Substitutions in a nanobody against a Bdellovibrio MarR-type protein

Our target is an HTH marR-type domain-containing protein from Bdellovibrio, with this sequence: MSNEIPESLRLFLRRNINSVSLLDVLFLLKRGAPQTWSPEELSVEMRTNKSYAASQLAELQALNLIHLDGTKYIYDPSPQDREMIEALESLYNSRRSTVINFIYSQPIDSIRDFADAFKIKKD

Our starting nanobody, numbered sequentially along its chain, is: QVQLVESGGGLVQSGDSLRLSCTASGRTFGLILMGWYRQAPGKRRELVADIFSSGRAFYADSVKGRFTISRDNTKDTVYLQMNSLKPEDTAVYYCNALDSADQREYWGKGTQVTVSS

Co-folded model of the target and the binder:
Amino acid sequence: MSNEIPESLRLFLRRNINSVSLLDVLFLLKRGAPQTWSPEELSVEMRTNKSYAASQLAELQALNLIHLDGTKYIYDPSPQDREMIEALESLYNSRRSTVINFIYSQPIDSIRDFADAFKIKKD
Amino acid sequence: QVQLVESGGGLVQSGDSLRLSCTASGRTFGLILMGWYRQAPGKRRELVADIFSSGRAFYADSVKGRFTISRDNTKDTVYLQMNSLKPEDTAVYYCNALDSADQREYWGKGTQVTVSS
């Protein structure tokens, strides 16, 4: 269907980005690099609560897009992910609605299958 | 501040090959992703192939095994080698680039490819 988004960037979004909020946090840390961020600092900058900011940072860390430098987080994706994030930021600036619509129209079956995989019992 | 100029389009027969070129000019040092889209009459524009400055390339399923994308970063040029062309490949082919330095997207004017049976 709408294959205007490059395949590599679609795959990156499907695997890593489930909300515009998470994407905005990722780009914030990218633009501020090498600045580090605590949940408190992020919550102030994003005008959200500390608990939500902490959850966003934890999610990006679990995806290996940022990591803990002492008690704060720093932007540090792999070279492959870095080039994808750079291209994605340019696409987001030029085709914002297309990226947002893609994020929120991701297949439910893929999410459901992933959740079911963690519940599989070995018999 | 980037301009993209395509060349190499034309009229060919089914089974023939064509090679498209797209050269970028202007402030080109941040072109992280370059590629090709196509639009047939009455259809939506679709991605054909793209390639990162690192050389990593990606293809639409409809062209895998027939088309090859490559890029020469010293000439700011991306190429699309189109083999085993089919009438369904008939479209205007547009060069596209994403620039990470200014965070913008650029498009060429397009070049017509027509494949007759």

Every structure here, and every gain, loss or neutral effect, is a computational estimate rather than a measurement.

We begin with R56H and F58I in the nanobody's CDR2, a pair predicted to be severely damaging. In the parent sequence, our best design so far, R56 forms a salt bridge with the target's E83 and rests against its Q80, while F58 lies against its S8. Histidine is shorter and mostly uncharged, and isoleucine lacks the flat ring. The variant has no reliable pose, and we cannot separate the two effects.

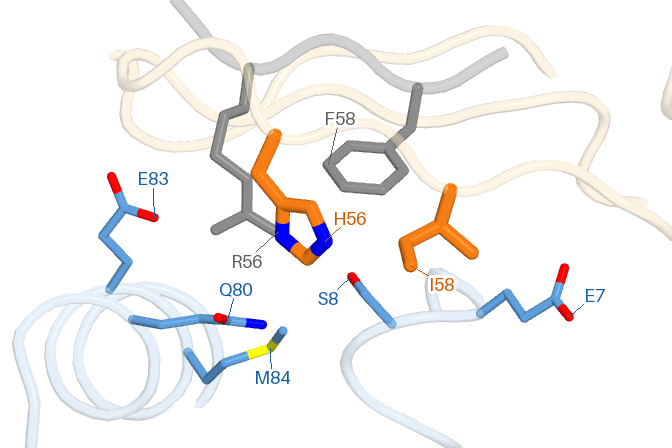
R56H and F58I near target E7, S8, Q80, E83 and M84, with old side chains gray, new ones orange and target residues blue. Dashes in these pictures mark polar contacts in a single prediction; the discussion ignores those that don't recur across predictions.

Next, S54I, also in CDR2, is expected to reduce affinity. The serine hydrogen-bonds to the target's E83, whereas isoleucine can only lean against it. A greasy group is probably a poor partner for that carboxylate.

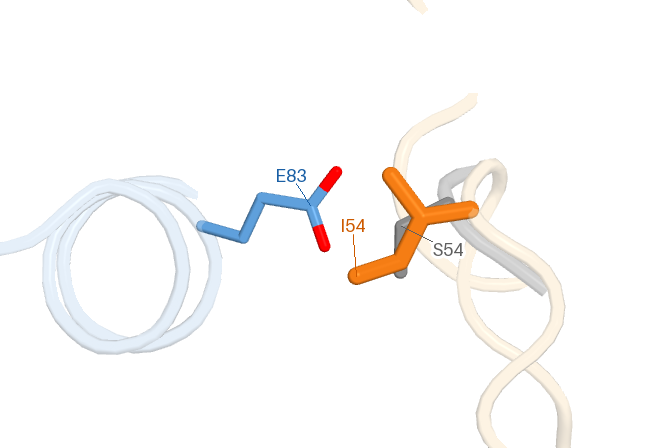
S54I beside target E83.

Our third trial combines R56T with Q103F in CDR3, and comes out far behind in the prediction. Threonine cannot make the salt bridge to E83, and phenylalanine cannot reproduce the glutamine's hydrogen bonds to target E89 and N93. With no dependable pose, either could be responsible.

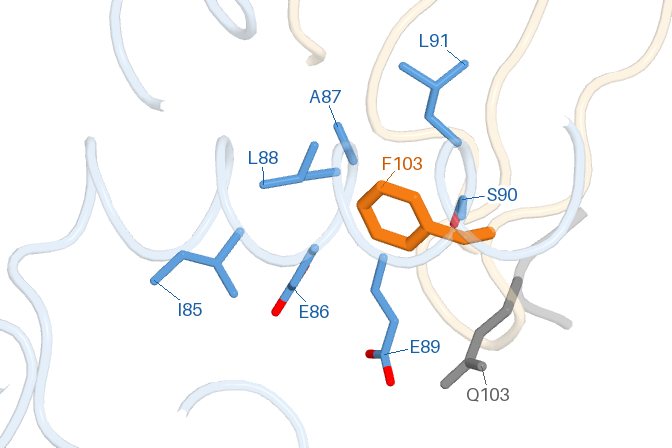
Q103F, overlaid on the parent's pose, with target residues I85 through L91.

F52N together with S54I is predicted to diminish binding sharply. The ring of F52, in CDR2, covers the target's helical residues S8, E83 and M84. The complex is now uncertain, and since S54I alone costs less, the small, polar asparagine probably adds harm.

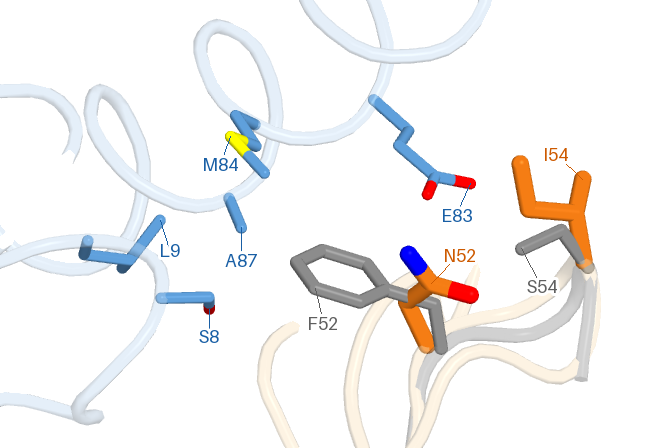
F52N and S54I, overlaid on the parent's pose, near target S8, E83 and M84.

What about S54R with R56Y? This pair is expected to hurt considerably. R54 takes over the salt bridge to E83, and Y56 still touches Q80. But the framework contacts rearrange, and the nanobody's Y37 loses its hydrogen bond to the backbone of target E4. Apparently a positive charge near E83 is not enough, and its placement may matter.

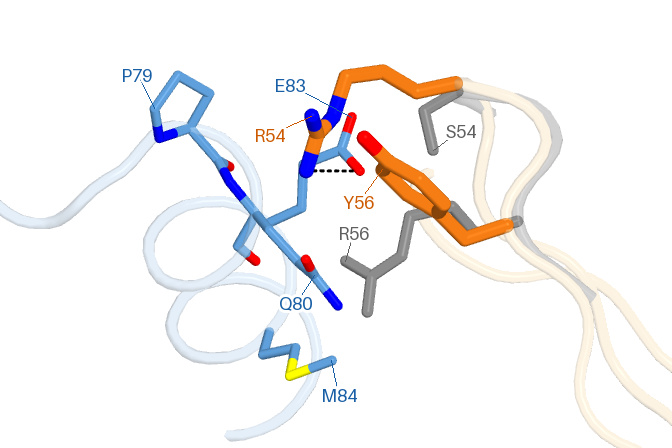
S54R and R56Y near target Q80, E83 and M84.

L33F in CDR1, paired with R56E, is predicted to be highly damaging. L33 fits against the target's P6 and A87, where a ring might be too bulky, and glutamate at 56 would face the like charge of E83. Both explanations are inferences, as no convincing complex emerges.

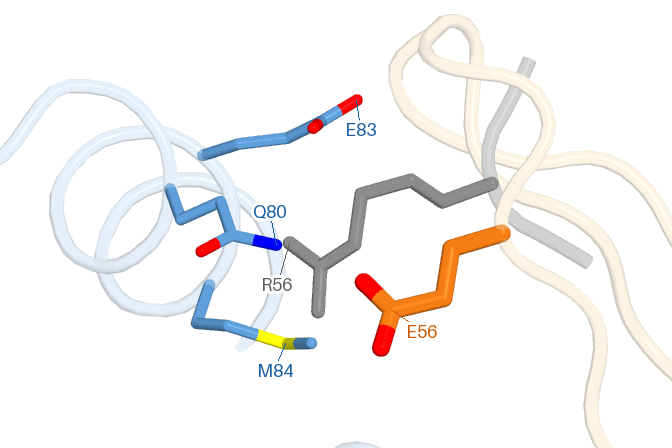
R56E near target Q80, E83 and M84.

D50L, a single substitution in CDR2, is expected to reduce affinity greatly. The aspartate only grazes target P6 and E7, yet with leucine the model cannot settle on a pose. Such faint contacts do not explain the loss, though the site may need a polar group.

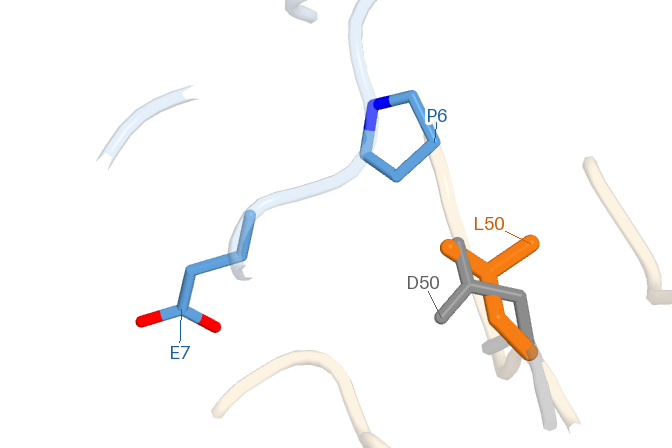
D50L beside target P6 and E7.

In CDR1, I32V with L33R falls well behind in the prediction. I32 lies against target E83 and A87, and valine merely shortens it. Arginine would bring a long, charged chain to the nonpolar P6 and A87, making it the likelier culprit, but we have no trustworthy pose to check.

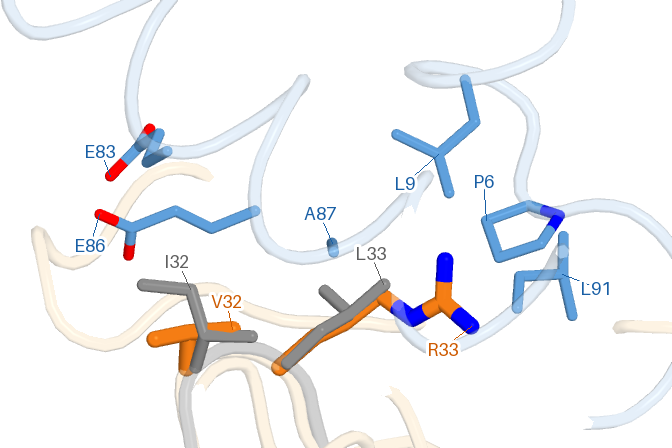
I32V and L33R, overlaid on the parent's pose, near target P6, E83 and A87.

F58L with D99Y is predicted to diminish binding markedly. The first removes the ring beside target S8, and the second adds bulk in CDR3, where the backbone of D99 hydrogen-bonds to target S90. The binding mode becomes unclear, and so does the blame.

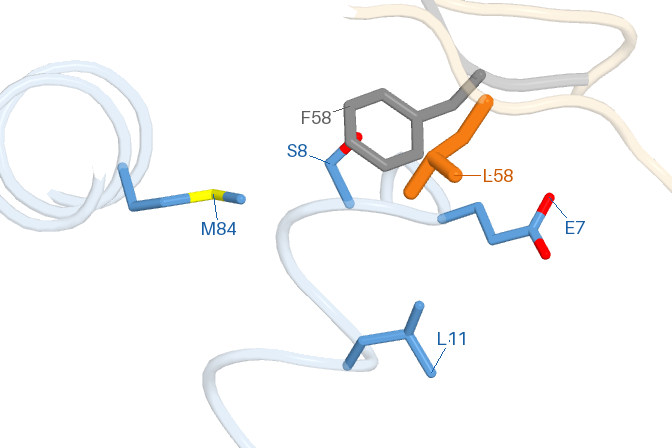
F58L near target E7, S8 and M84.

F52H, on its own, is expected to hurt badly. Histidine keeps a ring for the surface formed by S8, E83 and M84, but a smaller and more polar one, and no firm pose results. This suggests that the site wants a large hydrophobic face.

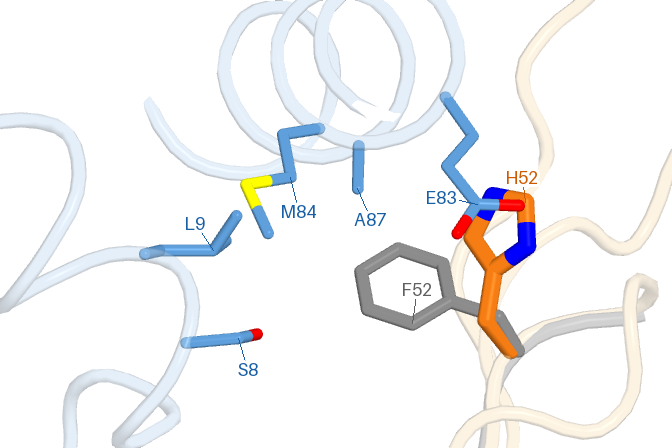
F52H, overlaid on the parent's pose, near target S8, E83 and M84.

Combining I32K with F52N is predicted to be very damaging. Lysine might reach the acidic E83, but we give up two hydrophobic side chains on the same target helix, and the pose is unresolved. That fits the other results at 52 without isolating lysine's effect.

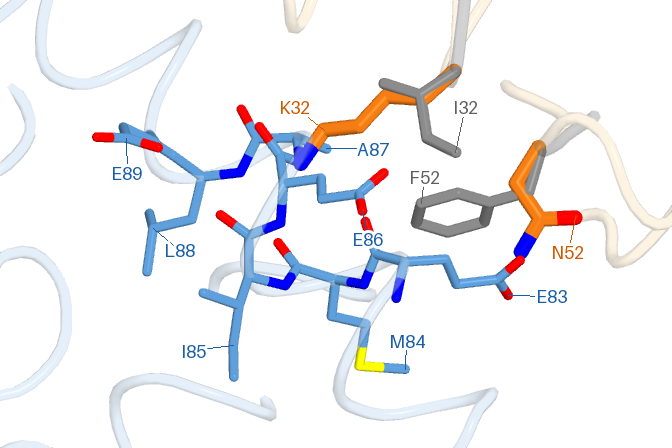
I32K and F52N, overlaid on the parent's pose, with target residues E83 through E89.

Q103A comes out ahead in the prediction. The glutamine's hydrogen bonds to E89 and N93 give way to a backbone hydrogen bond to N93. Elsewhere, the nanobody's R56 gains a bond to the backbone of target Q80, and its E105 settles against target S94. Perhaps a small residue lets CDR3 sit more comfortably on the helix. This variant becomes the parent sequence.

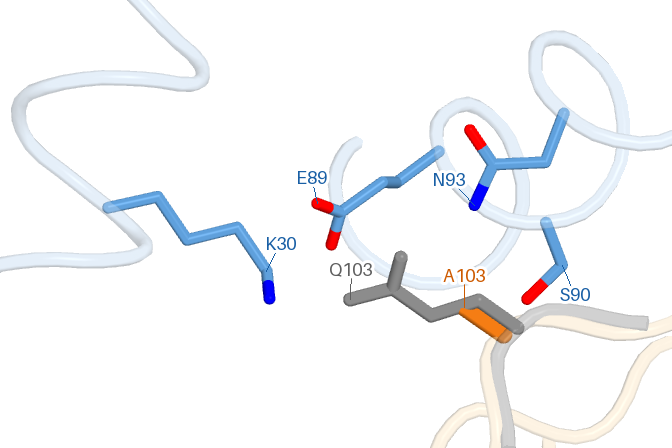
Q103A near target E89, S90 and N93.

On that background, F52Y with R56S is expected to reduce affinity steeply. Tyrosine adds a hydroxyl to a ring now lying on E83, M84 and A87, while serine gives up the salt bridge to E83 and probably cannot reach Q80. Without a credible pose, we cannot judge tyrosine separately.

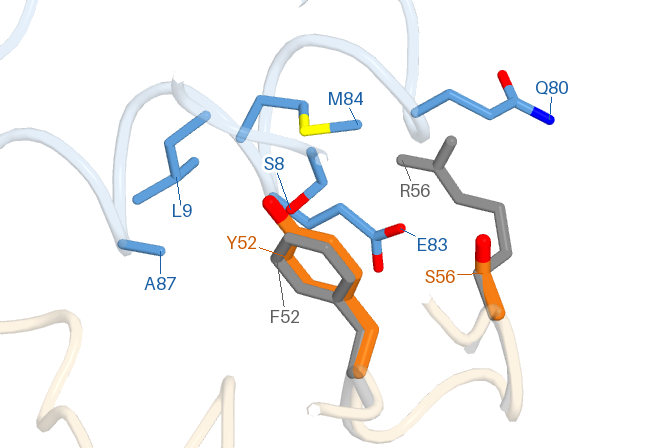
F52Y and R56S, overlaid on the parent's pose, near target Q80, E83, M84 and A87.

D50E is predicted to be tolerated, with essentially no change. Where aspartate just brushes P6, the longer glutamate contacts P6 and E7 and hydrogen-bonds to S8 and to the backbone of E7 and S8. The extra bonds may only offset the cost of burying a charge near E7. We keep D50.

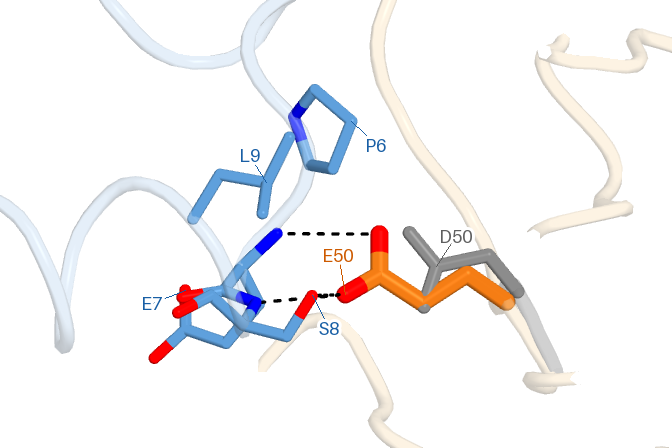
D50E with target residues P6 through L9.

F58D with R104G in CDR3 is predicted to boost binding. F58 rests on target S8 and M84, whereas aspartate hydrogen-bonds to S8 and touches E7, despite their like charges. Position 104 hardly meets target S90 before or after. The new bond may help, or glycine may relax the loop, and the trial cannot tell us which. Both substitutions enter the parent sequence.

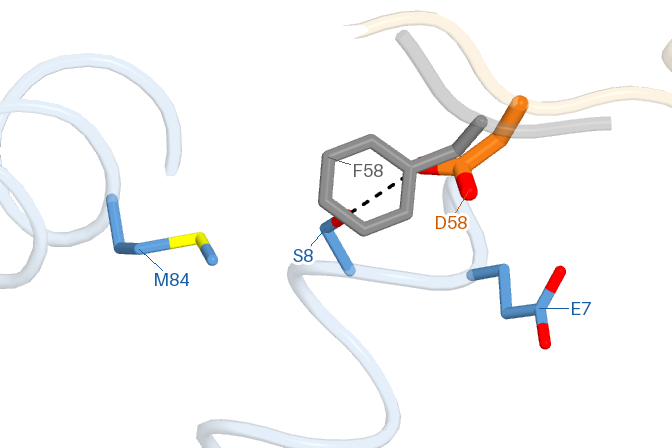
F58D near target E7, S8 and M84.

I32V with D99S is expected to enhance affinity. Valine keeps isoleucine's contacts with E83, E86 and A87, and serine keeps the backbone hydrogen bond to S90, so the contacts do not explain the gain. Shedding a negative charge near this acidic helix might contribute. We carry both forward, and valine's presence here points further toward L33R in the earlier pairing.

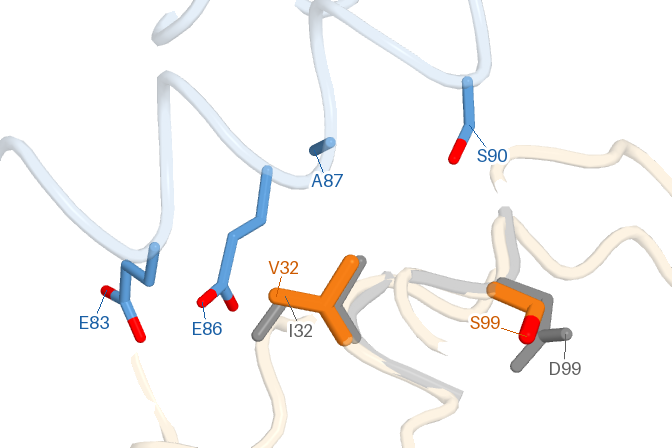
I32V and D99S near target E83, E86, A87 and S90.

L33P with D58S lands far behind in the prediction. Proline would take away leucine's fit against P6 and A87 and could distort the backbone, while serine might not preserve the aspartate's bond to S8. No reliable complex is found to distinguish them.

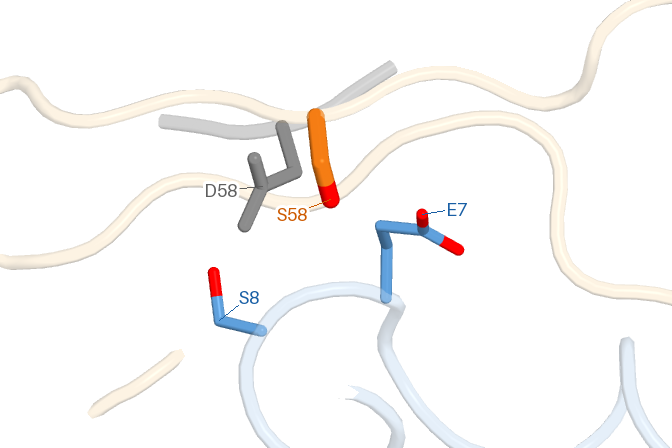
D58S beside target E7 and S8.

S100K with E105N, both in CDR3, is predicted to be strongly damaging. S100 sits against target E86, and E105 hydrogen-bonds to S94 and forms a salt bridge with R95, in a target loop. Asparagine forfeits that charge pairing, and lysine may crowd the helix, but the uncertain pose leaves the cause open.

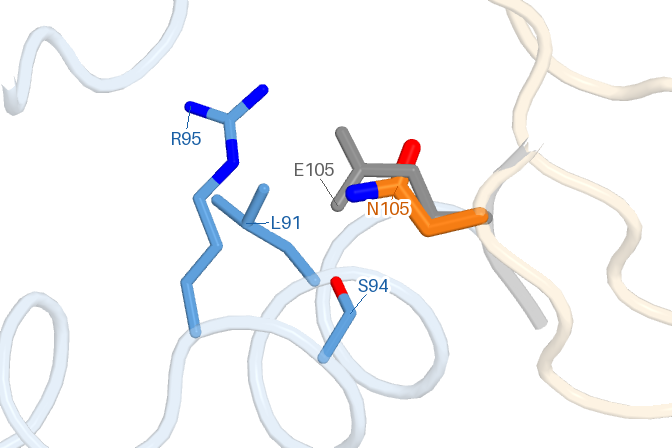
E105N, overlaid on the parent's pose, near target L91, S94 and R95.

The best design therefore carries I32V, F58D, D99S, Q103A and R104G, and comes out far ahead of the start in the prediction, with a confidently modelled interface. Its sequence is: QVQLVESGGGLVQSGDSLRLSCTASGRTFGLVLMGWYRQAPGKRRELVADIFSSGRADYADSVKGRFTISRDNTKDTVYLQMNSLKPEDTAVYYCNALSSADAGEYWGKGTQVTVSS

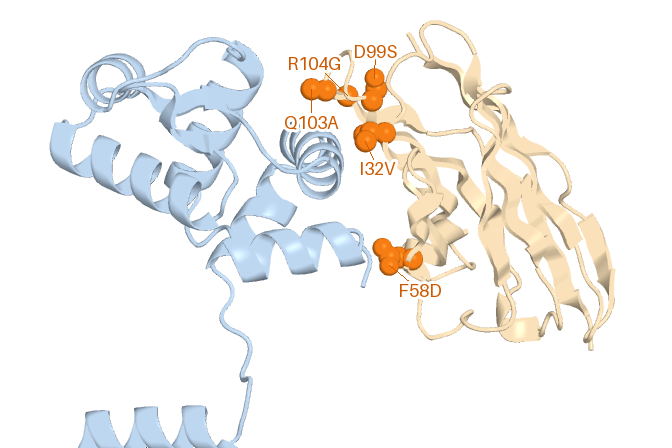
The final complex, with the target pale blue, the nanobody pale orange and the substituted side chains as orange spheres.

So what does this target want? The predictions favor a hydrophobic center, with the nanobody's V32, L33 and L98 around target A87, and its F52 over S8, E83 and M84. They favor serine at 54 and arginine at 56 as partners for target E83, and an acidic residue at 105 facing target R95. In the framework, Y37 also meets R95, while L47 lies on target E4 and P6.

Around this center, the predictions favor small residues at 99 and 103, whose backbones bond to target S90 and N93, along with an acidic side chain at 50. Aspartate at 58 and glycine at 104 are supported only as a pair. The predictions argue against histidine or asparagine at 52 and against aliphatic side chains at 50 and 54. Every replacement of L33, R56 or E105 also fares poorly, though always alongside another substitution, so keeping those three is the cautious reading.